Scientist: The target is a DUF1292 domain-containing protein from Paenibacillus: MELHIQEANMTKNADQSLQGNVVFRLEGYQFPYEISFFSKKGRDWDYSLHFTSESGDEEEFLKLDQRLTDDDDLFDALLDAALEQESEQ

The starting binder is a nanobody, numbered sequentially along its chain: EVQLQASGGGLVQPGGSLRLSCAASGISVSSYTMSWYRQAPGKQREVVATITRTGYTRYQDSVEGRFTISRDMAKNTVYLQMNSLKPEDTAVYFCNAYTRRSGGDDYWGQGTQVTVSS

Computed backbone of the complex, before any changes:
Amino acid sequence: MELHIQEANMTKNADQSLQGNVVFRLEGYQFPYEISFFSKKGRDWDYSLHFTSESGDEEEFLKLDQRLTDDDDLFDALLDAALEQESEQ
Amino acid sequence: EVQLQASGGGLVQPGGSLRLSCAASGISVSSYTMSWYRQAPGKQREVVATITRTGYTRYQDSVEGRFTISRDMAKNTVYLQMNSLKPEDTAVYFCNAYTRRSGGDDYWGQGTQVTVSS
Repeated sequence: MELHIQEANMTKNADQSLQGNVVFRLEGYQFPYEISFFSKKGRDWDYSLHFTSESGDEEEFLKLDQRLTDDDDLFDALLDAALEQESEQ
Repeated sequence: EVQLQASGGGLVQPGGSLRLSCAASGISVSSYTMSWYRQAPGKQREVVATITRTGYTRYQDSVEGRFTISRDMAKNTVYLQMNSLKPEDTAVYFCNAYTRRSGGDDYWGQGTQVTVSS
């Protein structure tokens, strides 16, 4: 299933935690969505799914959210897109 | 039962090379984020190299350019090629398989000793 990354970012906080966001489109889904990532130390990741400023569909959102808990390939592709944007200083 | 069997350690001179292997059973290496960790005496265990399920790699700064993580799906095995070895690379090296989503699987293998000495 094709995944298209529209925006991605990752920021390291002063306490070494990481926060990221990815705006994406997935083939088979009518609307784009945004996923936020959080990790205390960069190893284990929590996420939350959001509508964008474009409208979304509630049934589609719930289906996608369930898929993110079961589809490690999708989860990792989105997380990797965010991690590629991490600033190195 | 999941097993991660690390091998390939040994004694090597500074500037030498070693290749570590992590043979997995009970899981597919393609389904997990695979990492190598190391622990020197009196020190905390630290991540050395990681390869994600999509093939993305990351390295500890001190080993970048010298170490390479890779995997062979047919052999269900992950490797760590270690070149230009230094005395500070001396440690027990551990193989790890985990899912990055919180609450997921986290498997560890036995360590293999790497000693870099004149």

What does the site look like?

Colleague: It has an acidic, mostly helical stretch from target Leu68 to Glu86, and a loop and strand carrying target Arg43 to Asp46. The binder meets it mainly through CDR2 and CDR3. All structures and outcomes here are computed, so real binding may differ. Each candidate is compared with the parent sequence, the best design so far.

Scientist: Binder Arg101, in CDR3, forms a salt bridge with target Asp72, hydrogen-bonds to the Leu68 and Thr69 backbone, and lies against Thr69 and Phe75. Give me a call on R101T: keep, cut, or indifferent?

Colleague: Cut; predicted binding worsens. The candidate has no reliable placement on the target. Threonine probably lacks the reach and charge for those contacts.

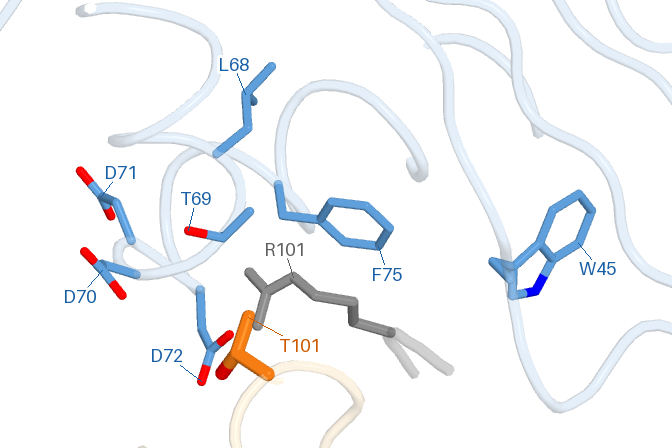
R101T overlaid on the parent's pose near target Leu68, Thr69, Asp72 and Phe75, with the old side chain gray, the new one orange and target residues blue. Dashes in these pictures mark polar contacts in a single prediction; the discussion ignores those that don't recur across predictions.

Scientist: Binder Thr33, in CDR1, grazes target Asp76. In CDR3, Arg100 pairs with target Asp76 and Asp80 and touches Leu79, while Ser102 hydrogen-bonds to Trp45 and Asp46. Does T33V+R100Y+S102I retain, exceed, or fall short of the parent's binding?

Colleague: It exceeds it in the prediction and becomes the parent. Tyr100 keeps a backbone hydrogen bond with target Trp45, packs against Trp45, Asp76, Leu79 and Leu83, and hydrogen-bonds to Asp80. Ile102 covers target Asp44 through Asp46; Val33 makes no lasting contact. Burying more nonpolar surface may outweigh the lost salt bridges, though no single change can take the credit.

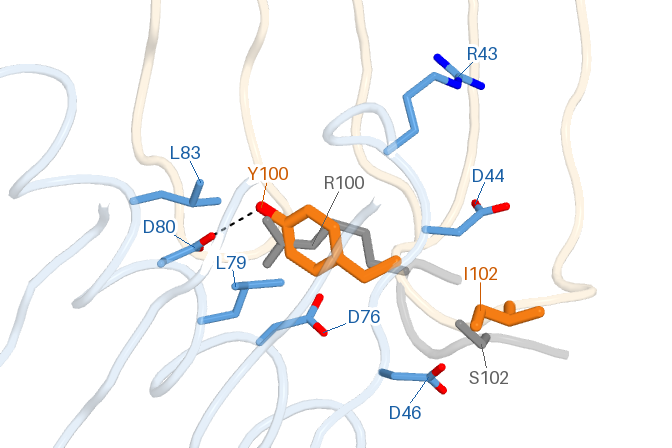
R100Y and S102I beside target Asp44, Asp46, Asp76, Leu79, Asp80 and Leu83.

Scientist: Binder Arg58, in CDR2, forms a salt bridge with target Glu86. Is the R58N candidate a poorer binder than the parent?

Colleague: Yes, it is predicted to be much poorer. Asn58 has no stable partner, probably because it is short and neutral. Binder Arg53 gains packing against target Asp76, without making up the difference.

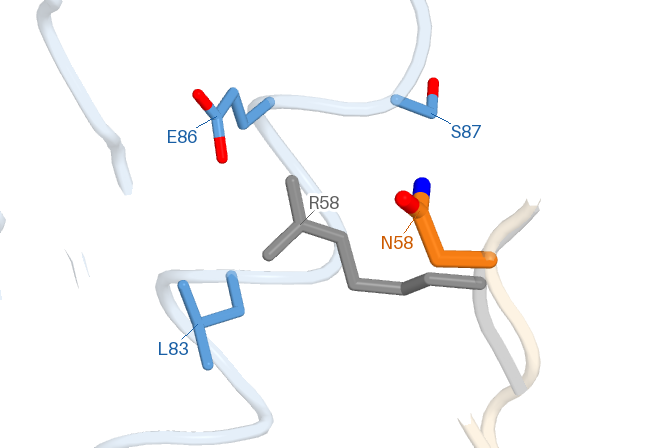
R58N near target Leu83, Glu86 and Ser87.

Scientist: In CDR2, Arg53 pairs with target Asp73 and Asp76, and Tyr56 rests on target Leu83 and Glu84 and hydrogen-bonds to Ser87. CDR3's Asp106 pairs with target Arg43. What's your call on R53L+Y56W+D106E?

Colleague: Cut; modelled binding worsens sharply, and no dependable complex emerges. Removing a positive charge beside two aspartates is a plausible cause, as is tryptophan's bulk, but this candidate cannot separate them.

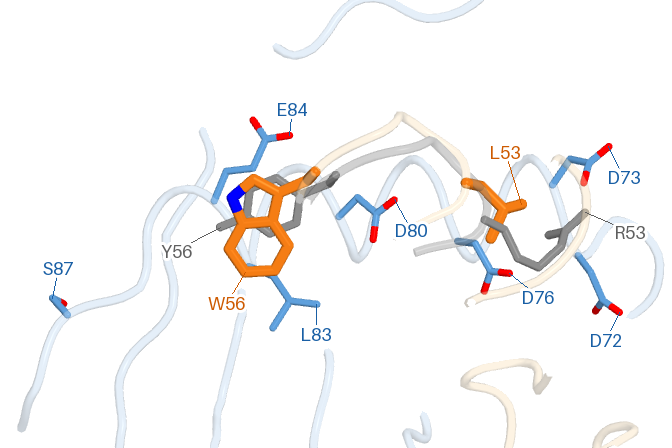
R53L and Y56W near target Asp73, Asp76, Leu83 and Glu84.

Scientist: Binder Ser31, in CDR1, has no regular contact with the target. Does S31D match, exceed, or fall short of the parent?

Colleague: It exceeds the parent's predicted binding and is carried forward. Asp31 makes no regular contact either, so the contacts don't explain the gain.

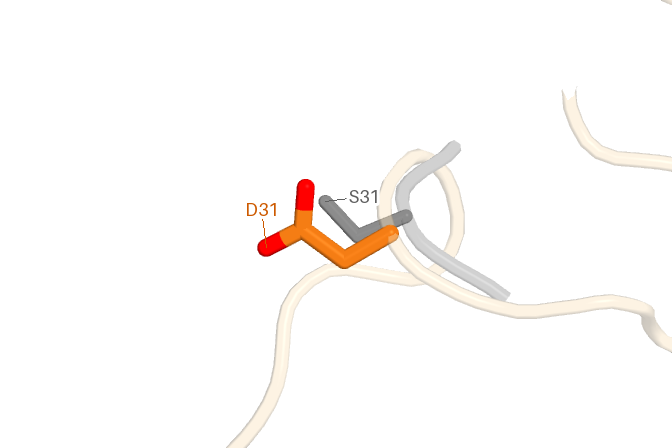
S31D, with no target residue close enough to draw.

Scientist: Binder Tyr56 lies on target Leu83 and Glu84, CDR3's Asn96 hydrogen-bonds to target Arg43, and Arg101 engages target Leu68, Thr69, Asp72 and Phe75. Is Y56N+N96Y+R101K a poorer binder?

Colleague: Yes, far poorer by prediction, with no trustworthy pose. Lysine keeps the charge but lacks arginine's flat, hydrogen-bonding tip. Losing a ring at 56 or adding one at 96 could matter just as much.

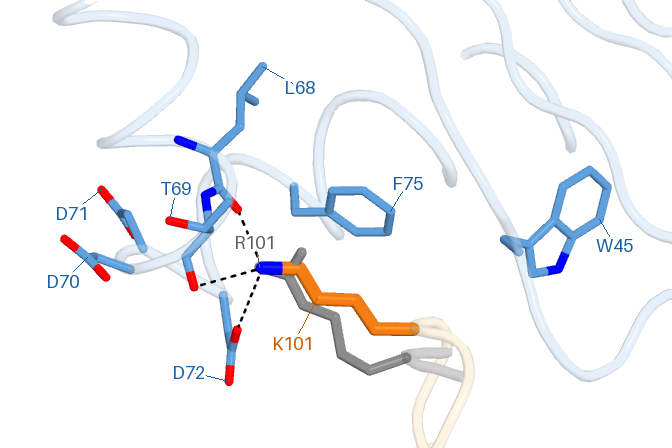
R101K near target Leu68, Thr69, Asp72 and Phe75.

Scientist: Back to binder Arg58 and its salt bridge with target Glu86. Keep, cut, or indifferent on R58L?

Colleague: Cut; expected binding drops steeply, and the binder's position becomes uncertain. Leucine, like asparagine, offers a glutamate no opposite charge, which likely explains both results.

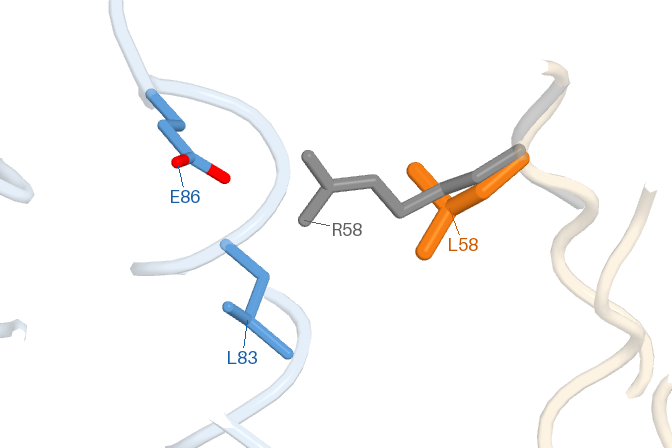
R58L overlaid on the parent's pose near target Leu83 and Glu86.

Scientist: The parent now carries Asp31, and its Arg58 still pairs with target Glu86. In this background, does R58N retain, exceed, or fall short of its binding?

Colleague: It again falls far short in the prediction. Asn58 finds nothing to hold, so the salt bridge appears important in both backgrounds.

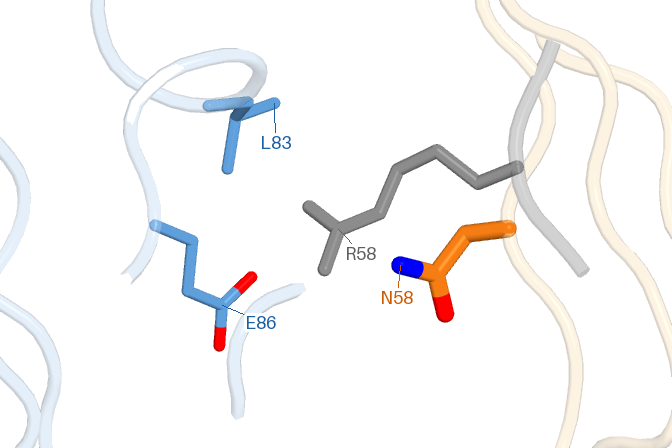
R58N beside target Leu83 and Glu86.

Scientist: Binder Asn96 hydrogen-bonds to target Arg43, as does framework Tyr37. Is the N96L candidate a poorer binder?

Colleague: No, it is predicted to be a better one, and it becomes the parent. Leu96 packs against target Arg43, and both hydrogen bonds disappear. Arginine has a hydrocarbon stem and a flat face, and covering some of that surface may be worth more than hydrogen bonds that water can also supply.

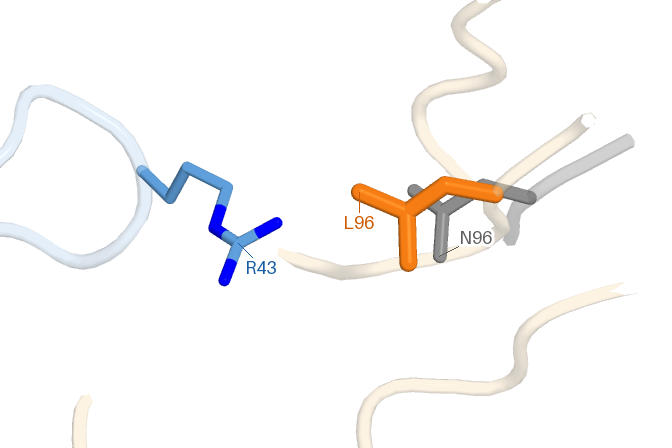
N96L beside target Arg43.

Scientist: With binder Leu96 now resting against target Arg43, give me a call on L96V.

Colleague: Cut; computed binding worsens. Val96 only brushes target Arg43, although binder Tyr37 recovers its hydrogen bond there. Valine is one carbon shorter, which suggests that this position needs reach as well as nonpolar character.

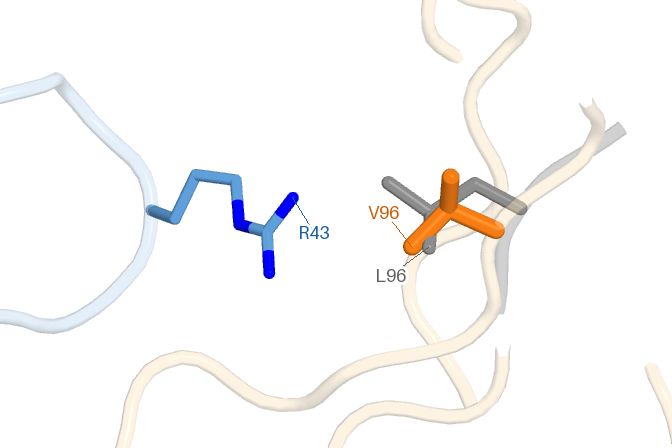
L96V beside target Arg43.

Scientist: CDR2's Thr54 touches target Asp76 and hydrogen-bonds to Asp80. In CDR3, Tyr98 lies against target Arg43, and Ile102 covers target Asp44 through Asp46. How does T54I+Y98R+I102F compare with the parent?

Colleague: Its predicted binding falls far short, and no convincing arrangement forms. Ile54 has no hydroxyl, Arg98 could repel target Arg43, and Phe102 may be too bulky. Any of these might be responsible.

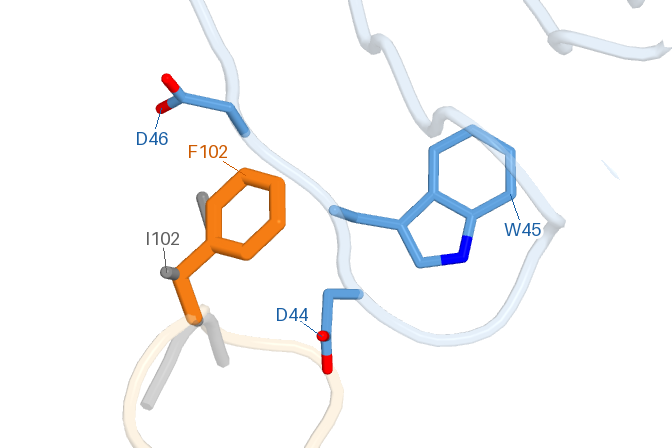
I102F near target Asp44, Trp45 and Asp46.

Scientist: Binder Asp106 forms a salt bridge with target Arg43. Is D106Y a poorer binder?

Colleague: Yes, much poorer in the model. Tyr106 makes no lasting contact, and binder Leu96 also loses its packing on target Arg43. The negative charge may hold that flexible arginine where the binder can pack around it.

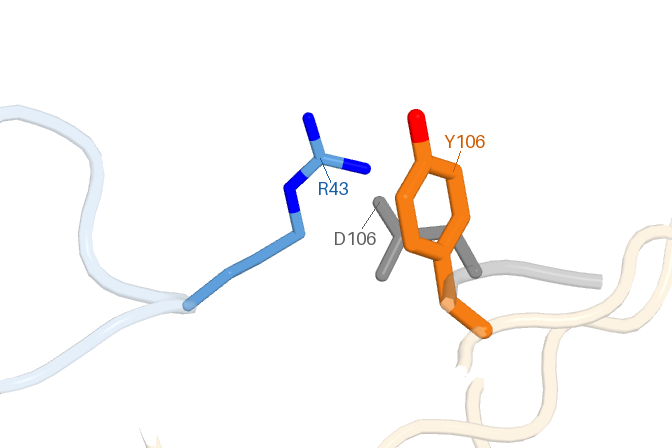
D106Y near target Arg43.

Scientist: CDR1's Ser28 has no consistent target contact, binder Leu96 packs against target Arg43, and Ile102 lies across target Asp44 to Asp46. Keep, cut, or indifferent on S28T+L96N+I102S?

Colleague: Cut; predicted binding worsens greatly. Thr28 stays uninvolved. Binder Asn96 and Tyr37 hydrogen-bond to target Arg43, and Ser102 to target Asp46, while binder Tyr100 loses contact with target Phe75. Trading packing for hydrogen bonds seems costly here, though only the effect at 96 has been seen alone.

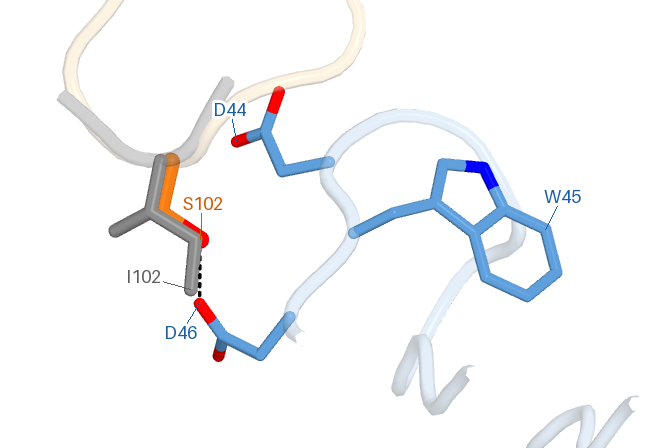
I102S beside target Asp44, Trp45 and Asp46.

Scientist: Binder Tyr32, in CDR1, has no stable contact with the target. Does Y32F retain, exceed, or fall short of the parent's binding?

Colleague: It roughly retains it in the prediction, and the parent stays. Phe32 also makes no stable contact, so the hydroxyl seems dispensable.

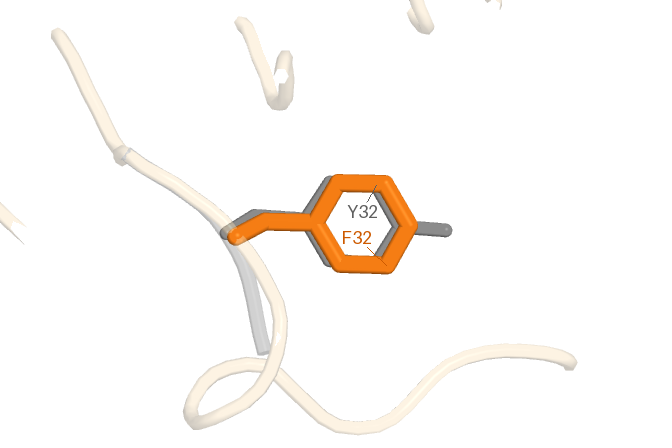
Y32F, with no target residue near enough to show.

Scientist: Binder Tyr56 rests on target Leu83 and Glu84, Tyr98 on target Arg43, and CDR3's Gly103 skims target Asp44. Is Y56F+Y98I+G103S a poorer binder?

Colleague: Yes, it is expected to be far poorer, and its docking is unreliable. The candidate gives up a hydroxyl at 56, an aromatic face at 98 and glycine's backbone freedom at 103. Which loss matters is unresolved.

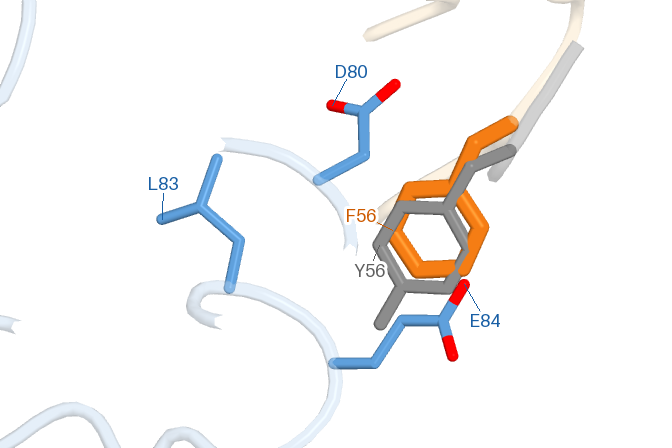
Y56F near target Asp80, Leu83 and Glu84.

Scientist: Take binder Asp106 again, paired with target Arg43. What's your call on D106E alone?

Colleague: Indifferent; predicted binding is about flat, so Asp106 stays. Glu106 preserves the salt bridge, and binder Tyr37 regains its hydrogen bond to target Arg43. Charge seems to matter more than length. That also points toward R53L or Y56W in the earlier triple change, although the parent differed then.

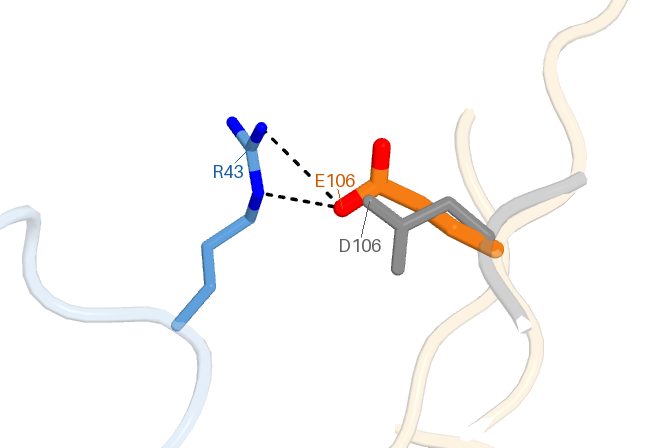
D106E beside target Arg43.

Scientist: Binder Tyr100 packs against target Trp45, Phe75, Asp76, Leu79, Asp80 and Leu83, and hydrogen-bonds to Asp80 and the Trp45 backbone. Does Y100S match, exceed, or fall short of the parent?

Colleague: It falls far short in modelled binding. Ser100 keeps the backbone bond and hydrogen-bonds to target Asp76, and binder Ile102 adds a backbone bond with target Trp45. The ring's packing is gone, however, suggesting that filling this largely hydrophobic patch matters more than those polar contacts.

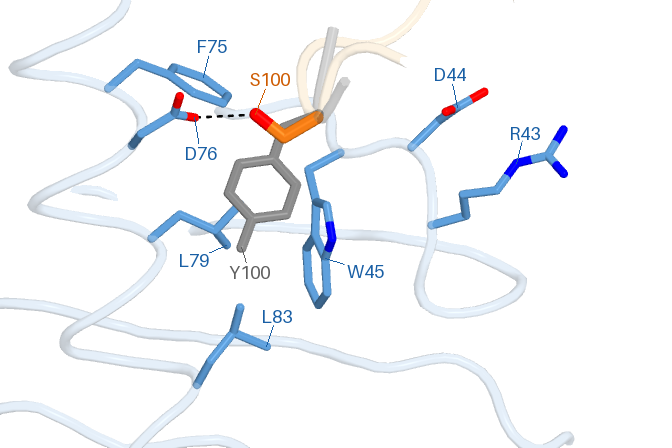
Y100S near target Trp45, Phe75, Asp76, Leu79 and Leu83.

Scientist: Binder Asp106 still has its salt bridge with target Arg43. Is D106G a poorer binder?

Colleague: Yes, predicted binding is much weaker, with no well-defined complex. Glycine and tyrosine both fare badly while glutamate is tolerated, so losing the negative charge is the likely cause.

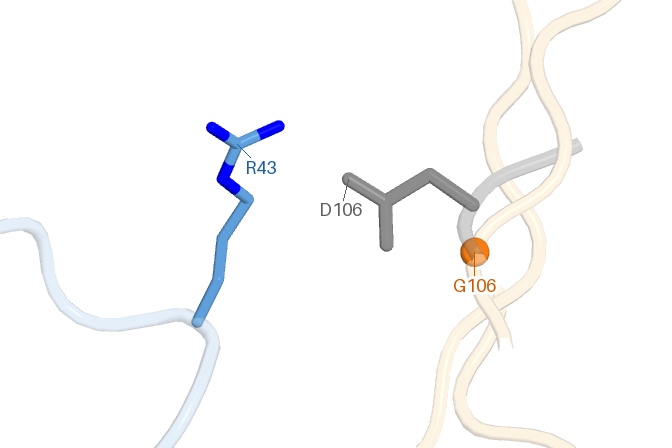
D106G near target Arg43.

Scientist: Which design comes out best overall?

Colleague: The one carrying S31D+T33V+N96L+R100Y+S102I. It is predicted to bind far better than the start, with a confidently modelled interface. Its sequence is: EVQLQASGGGLVQPGGSLRLSCAASGISVSDYVMSWYRQAPGKQREVVATITRTGYTRYQDSVEGRFTISRDMAKNTVYLQMNSLKPEDTAVYFCLAYTYRIGGDDYWGQGTQVTVSS

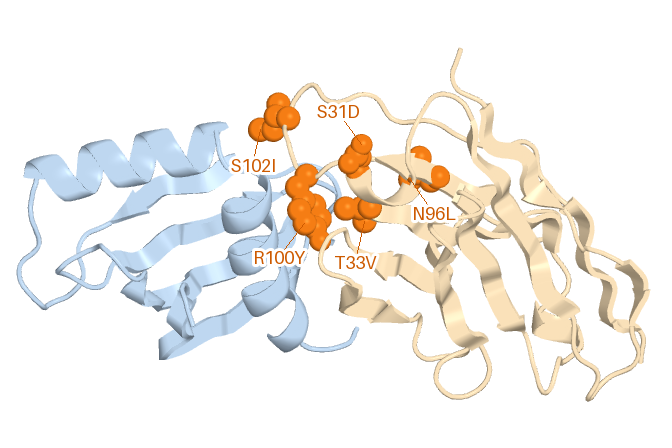
The whole final complex, with the target pale blue, the binder pale orange and side chains that differ from the start as orange spheres.

Scientist: So what does this target want from a binder?

Colleague: The predictions favor nonpolar packing surrounded by matched charges. At binder position 100, they favor a large ring such as tyrosine between target Trp45 and the helix bearing Leu79 and Leu83. They also favor arginine at 58 for target Glu86 and at 101 for target Asp72. Target Arg43 is best served by leucine at 96 and aspartate or glutamate at 106.

Support is less direct for binder Arg53, Thr54, Tyr56, Tyr98 and Ile102, which sit in the interface but are only changed in combinations. Binder Thr52 hydrogen-bonds to target Asp80 and is never varied, and Asp31 is favored for no visible reason.

The predictions argue against neutralizing positions 58, 101 or 106, shrinking the side chains at 96 or 100, and giving up their packing merely to add hydrogen bonds.